Mutating a nanobody against a calcium-binding protein

An arginine stands out on one face of a calcium-binding protein from Chromatiaceae. It sits on a strand among uncharged residues, while the nearby loops and helices are rich in acids.

The target, which may be one domain of the protein, is: MPKHQIDEEREERIETEVLVDTYNDEEAVAGWSCYLGEKLSFPFQARCIKESQRSPLKLGETVQVLGMINDDECLTDMAVEVAWAGRTCGVPLSHLQGIDVDEQTAEAIADWQYWLASGNRL

The starting nanobody is: QVQLQESGGGLVQAGGSLRLSCAASGRTFRDLSIGWFRQAPGKEREFVAAVDAFDGSTYYADSVKGRFTISRDNAKNTVFLQMNSLKPEDTAVYYCAGAYVVVDPSPESWYDYWGKGTQVTVSS

Backbone model:
Amino acid sequence: MPKHQIDEEREERIETEVLVDTYNDEEAVAGWSCYLGEKLSFPFQARCIKESQRSPLKLGETVQVLGMINDDECLTDMAVEVAWAGRTCGVPLSHLQGIDVDEQTAEAIADWQYWLASGNRL
Amino acid sequence: QVQLQESGGGLVQAGGSLRLSCAASGRTFRDLSIGWFRQAPGKEREFVAAVDAFDGSTYYADSVKGRFTISRDNAKNTVFLQMNSLKPEDTAVYYCAGAYVVVDPSPESWYDYWGKGTQVTVSS
Repeated sequence: MPKHQIDEEREERIETEVLVDTYNDEEAVAGWSCYLGEKLSFPFQARCIKESQRSPLKLGETVQVLGMINDDECLTDMAVEVAWAGRTCGVPLSHLQGIDVDEQTAEAIADWQYWLASGNRL
Repeated sequence: QVQLQESGGGLVQAGGSLRLSCAASGRTFRDLSIGWFRQAPGKEREFVAAVDAFDGSTYYADSVKGRFTISRDNAKNTVFLQMNSLKPEDTAVYYCAGAYVVVDPSPESWYDYWGKGTQVTVSS
């Protein structure tokens, strides 16, 4: 279990901007989907920081992130569409780290990673 | 855009101490992991120390463990490298580097933002 520092400012932002008026898992998914869709400035470049069998990406590989995927498939992670090898594919946002992104995008990605690392799941 | 600036370098006698500072612009500093690298004349740039933004973990090269301490102050948007018991072989240009991810802190290829460097010279 990773140890992470408590970030009270981020905790408050998540509670008041992402999960405001959410009372179940479906509402939490919608809250995160809405927040990330609003805050991320697509397209942006990102680097793969985690491999999985669901994704063709390798550690350190750079991709262009195109947008949020409509996430009927995302029970535990938010998915994004990426341009890769001349085509597009879906990967978990938590497997990516933005490169030279604006501060709003960087903050929102960090909020999502923080929430997952706190042991939360959608 | 995030910008990094080092300060605190200088000339010091062996056995002495220096504290380097890495100041960062922007409100996302708290999400930025910071590493220190150094390059001596005629040598490749090498990892010195890093602090992870996510969990505050610190990492050190074997050559500096026990002598150098990395710390961060998010209120000041600054990371410090306290260098004690300095040796002539610590003489180098020290670079501050930043990344939003720390998968492996030692390869410089993971770091996207770099300062211009500050000279540390340790005389015998």

Numbering runs sequentially along each chain, not by an antibody scheme, making that arginine the target's R47. All structures and outcomes here are computational predictions, plausible guesses rather than measured results. All mutations are in the nanobody, and each mutant is built from and compared with the working design, the best so far. At first that is the starting sequence, which the model cannot place reliably on the target.

G26L in CDR1 with W110Q in CDR3 scores below the start. A flexible glycine gains a greasy side chain and a large aromatic becomes polar, but the pose stays uncertain, so contacts cannot explain the result.

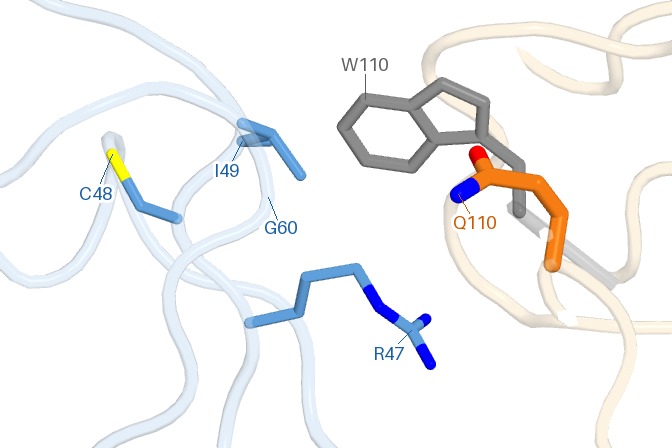
W110Q near target R47, C48, I49 and G60, with the old side chain gray, the new one orange and target residues blue. Throughout, dashed lines are the polar contacts of just the one model drawn; a bond that most other predictions lack is treated as absent in the text.

G56N in CDR2 with Y100L in CDR3 is a predicted loss. Asparagine restricts the backbone, and leucine gives up tyrosine's ring and hydroxyl. No dependable interface emerges.

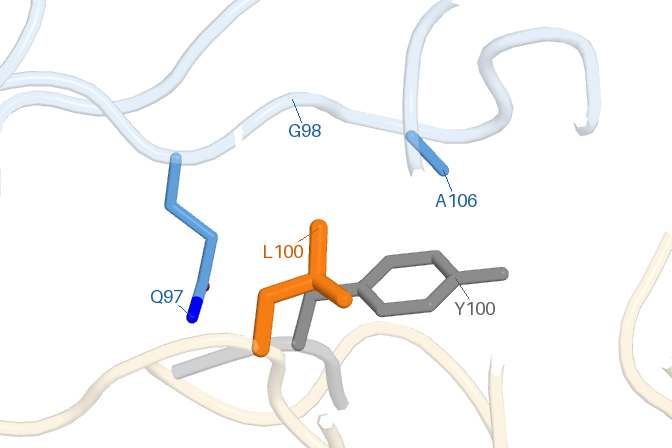
Y100L near target Q97, G98 and A106.

R27Y with D31Y is less likely to bind, by the model. Tyrosines are common in antibody interfaces, but trading these CDR1 charges for them leaves the placement unresolved.

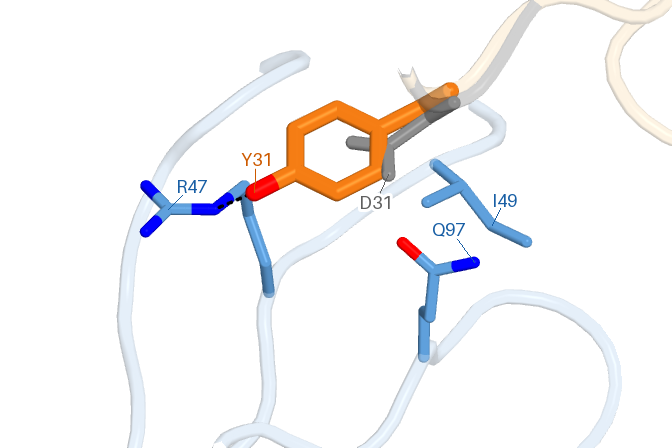
D31Y near target R47, I49 and Q97, with the old binder laid onto the new pose.

Pairing D31E with Y113L in CDR3 scores below the working design. The acid gets longer and the aromatic becomes aliphatic, with no trustworthy contacts before or after.

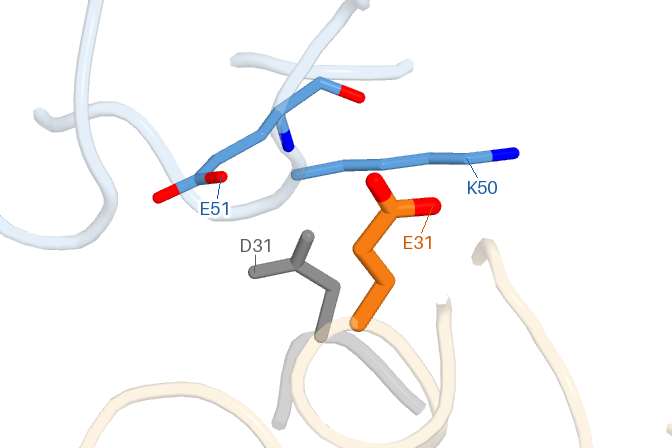
D31E near target K50 and E51, with the old binder laid onto the new pose.

R30K in CDR1 with W110I brings a predicted loss. Lysine keeps the positive charge and isoleucine stays hydrophobic, but the model still cannot settle on a binding mode.

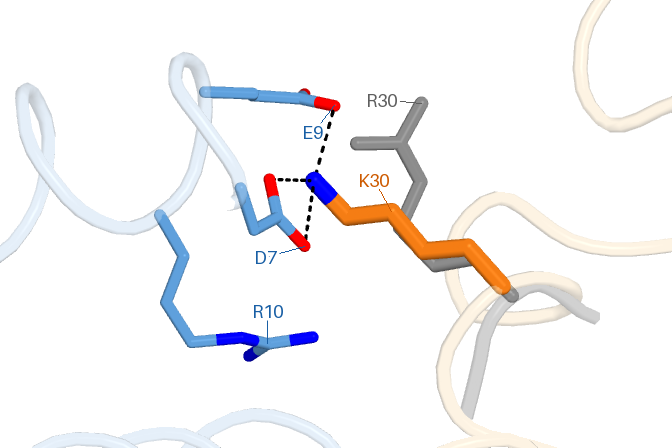
R30K near target D7, E9 and R10.

T28H in CDR1 with G56S scores below the start, which remains the working design. Both new side chains can hydrogen bond, yet neither finds a reliable partner.

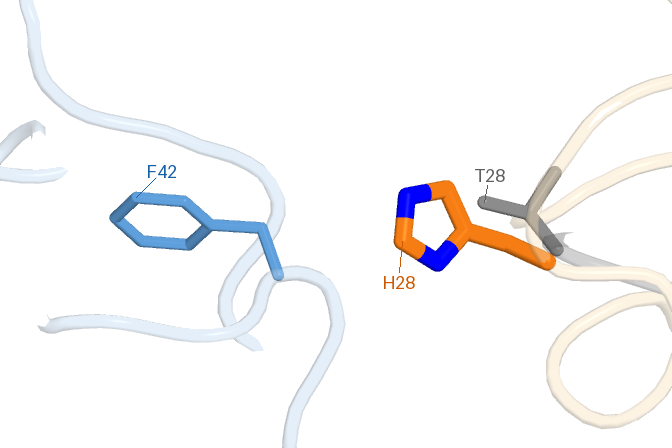
T28H near target F42, with the old binder laid onto the new pose.

V101A with Y113K, both in CDR3, is a large predicted gain. A well-defined pose appears, with the nanobody's A101 resting against target Q97 and its K113 forming a salt bridge to target D100. Plausibly the smaller side chain lets the loop approach the strand while lysine complements the acid, though their shares cannot be separated. This becomes the working design.

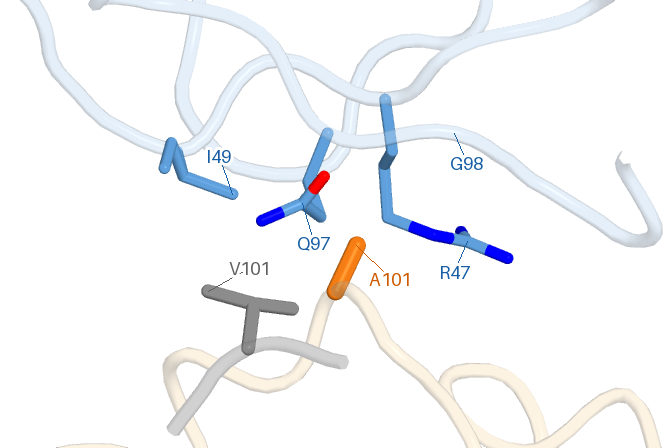
V101A near target R47, I49, Q97 and G98.

Y100F with A101P scores far below that design. The nanobody's Y100 lies against target Q97, V101 and A106, and its A101 against Q97, but the mutant has no reliable pose. Losing the hydroxyl could matter, as could proline's constraint on the backbone.

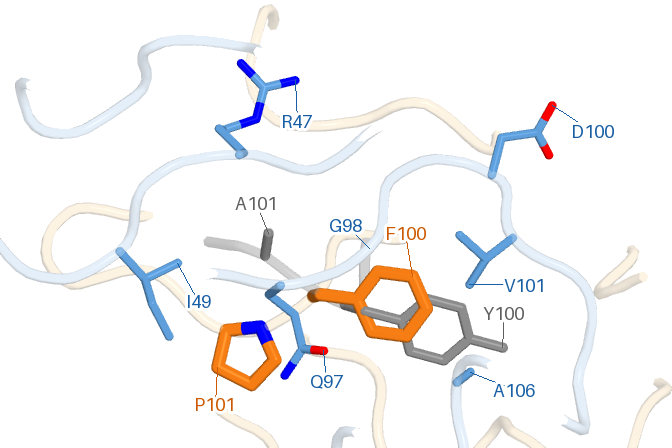
Y100F and A101P laid onto the earlier pose, near target R47, Q97, V101 and A106.

W110Y with D112E in CDR3 is much less likely to bind, by the model. Before the change, W110 touches target R47 and G60, while D112 contacts target I99 and D100 and hydrogen bonds to the D100 backbone despite their like charges. Afterwards the pose is uncertain. A longer acid may spoil that close fit, though the smaller ring could also contribute.

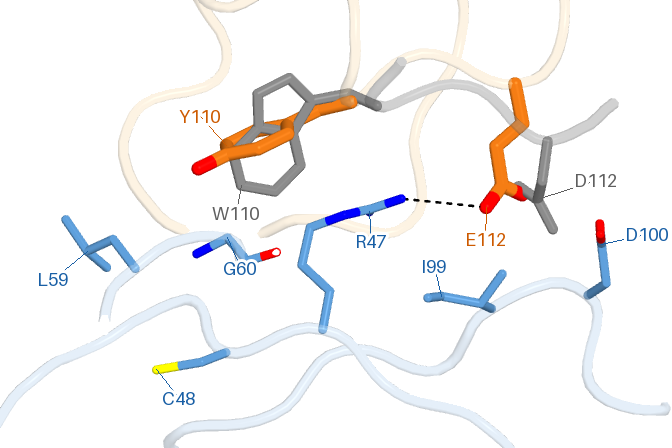
W110Y and D112E near target R47, G60, I99 and D100.

Combining G56S with A101P gives a large predicted loss, and the pose dissolves. G56 only grazes target Q5, whereas A101 sits against Q97. Proline is the likelier culprit, since both mutants carrying it fall sharply, but it is never tested alone.

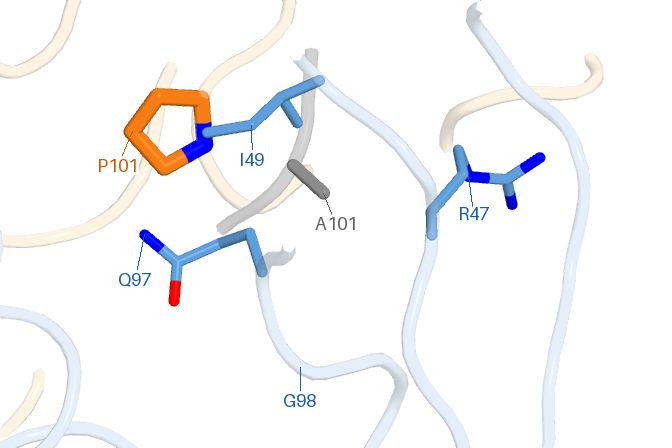
A101P laid onto the earlier pose, near target R47, I49, Q97 and G98.

V103A in CDR3 with W110Q scores above the working design. Position 103 trades target I49 and L59 for R47, and position 110 keeps R47 but loses G60. A backbone hydrogen bond to R47 forms at the nanobody's A101 as another disappears at its S109. Its Y100 leaves Q97, and its F54 shifts from target H4 to Q113. Smaller side chains may let CDR3 reseat along the strand. Both mutations carry forward.

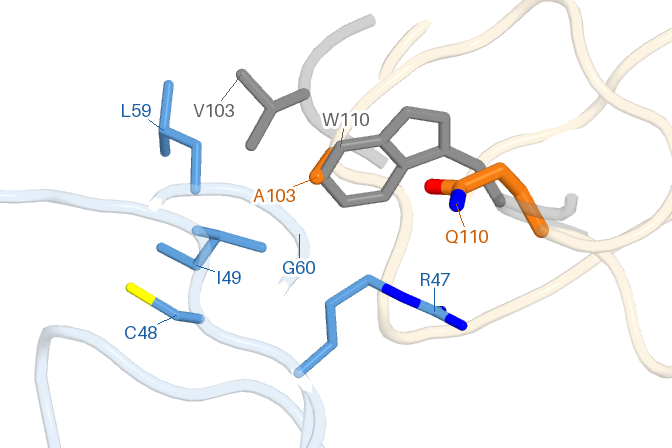
W110Q and V103A near target R47, I49, L59 and G60.

R30Q with D55W in CDR2 is a large predicted loss. The nanobody's R30 forms salt bridges with target D7 and E9, which neutral glutamine cannot do, and D55 merely brushes target K3. The model no longer places the binder firmly, perhaps because of the missing charge, perhaps because of tryptophan's bulk.

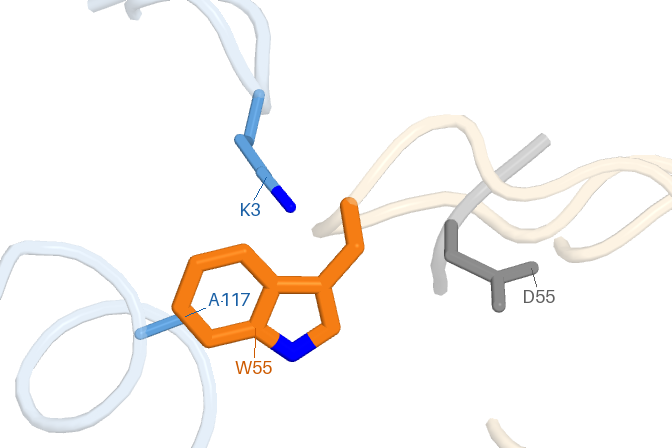
D55W near target K3 and A117.

D55E with D112N scores far below the working design and loses the defined pose. Asparagine ought to relieve the repulsion between the nanobody's D112 and target D100, so simple charge reasoning does not explain this. Since D55 is peripheral, a disturbed hydrogen bond from D112 to the target backbone is a reasonable suspect.

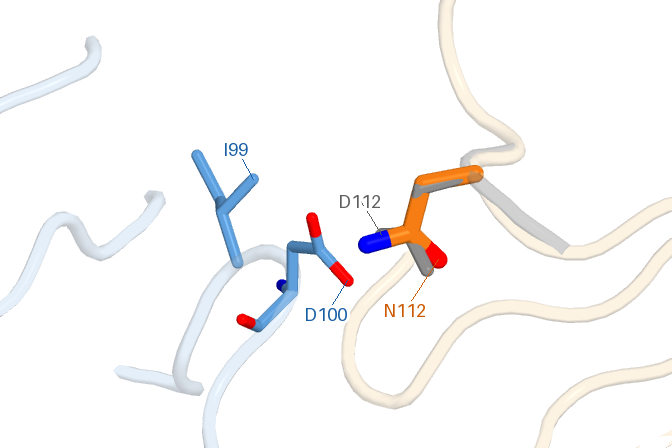
D112N laid onto the earlier pose, near target I99 and D100.

By the model, R30L with Y100Q is far less likely to bind. Leucine cannot pair with target D7 and E9, and glutamine lacks the ring that lies against target V101 and A106. Either could account for the now doubtful placement.

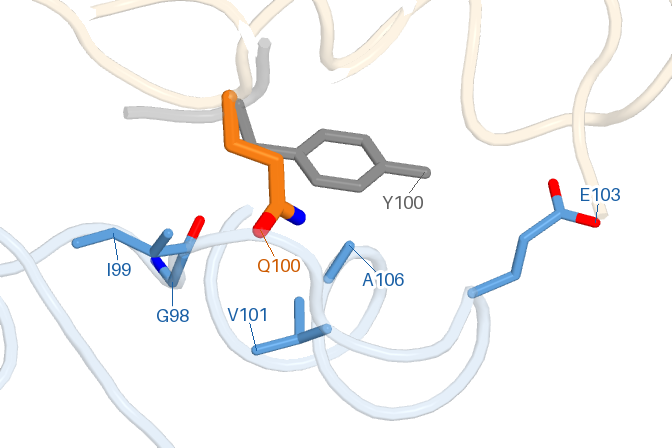
Y100Q laid onto the earlier pose, near target V101, E103 and A106.

R30K with A103V is a predicted gain. Lysine preserves the salt bridges to target D7 and E9, still close to the positive R10. The restored valine reaches target I49, L59 and G60 as well as R47. The nanobody's T28 also gains target E107, while its Q110 leaves R47 and its F54 leaves target Q113 and A117. Broader hydrophobic contact may help here, although removing this valine was part of an earlier gain, so context seems to matter. Both mutations join the working design.

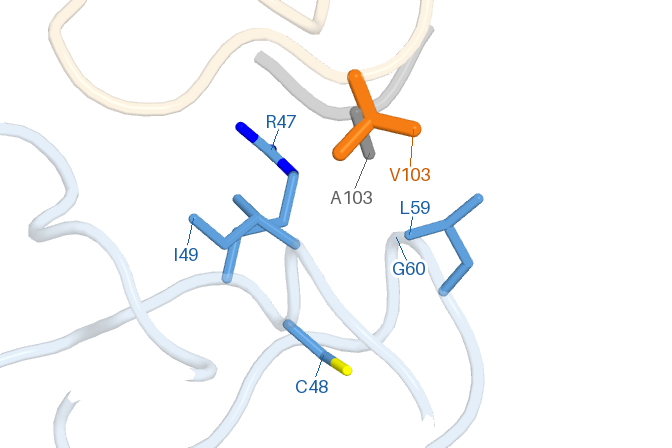
A103V near target R47, I49, L59 and G60.

G26Y with T28K scores far below it. G26 hardly meets target E103, but T28 hydrogen bonds to E103 through both backbone and side chain and touches E107. Lysine might seem suited to those acids, yet the pose becomes unreliable. Threonine's short polar side chain may fit better, or tyrosine may distort the loop.

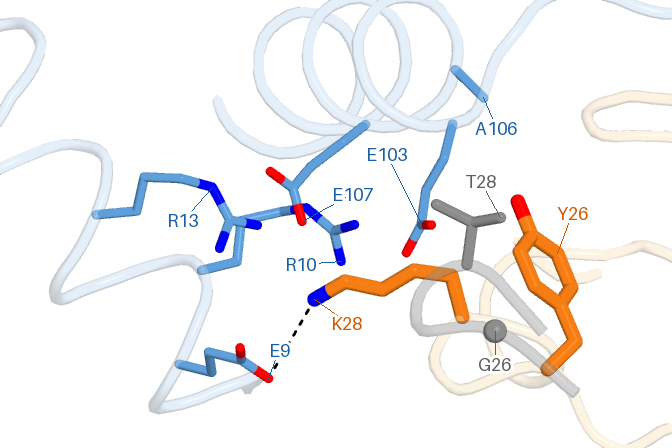
T28K and G26Y near target E9, R10, E103 and E107.

The best design carries R30K, V101A, W110Q and Y113K. It scores far above the start and has a confidently predicted interface.

Its sequence is: QVQLQESGGGLVQAGGSLRLSCAASGRTFKDLSIGWFRQAPGKEREFVAAVDAFDGSTYYADSVKGRFTISRDNAKNTVFLQMNSLKPEDTAVYYCAGAYAVVDPSPESQYDKWGKGTQVTVSS

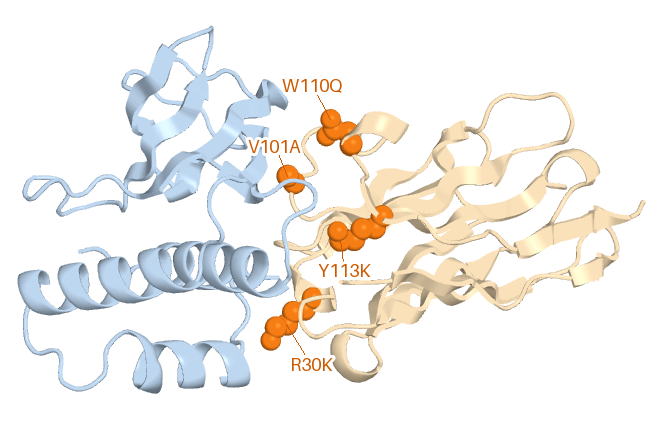
The final complex, with the target pale blue, the nanobody pale orange and side chains that differ from the start as orange spheres.

Against this target, the predictions favor positive side chains facing the acids: nanobody R27 with target E107, lysine or arginine at 30 with D7 and E9, and K113 with D100. The nanobody's D31 answers target R10, and its T28 hydrogen bonds to target E103, which the framework's Q1 and V2 also contact.

In CDR3, they favor tyrosine at 100 against target V101 and A106, a small alanine at 101 beside Q97 with its backbone bonded to R47, valine at 103 against I49 and L59, and aspartate at 112 on the D100 backbone. Position 110 does not need a large aromatic. The changes to avoid, each seen only alongside another mutation, are proline at 101, a neutral residue at 30, added bulk at 26 and 28, and even conservative replacements of the nanobody's Y100 or D112.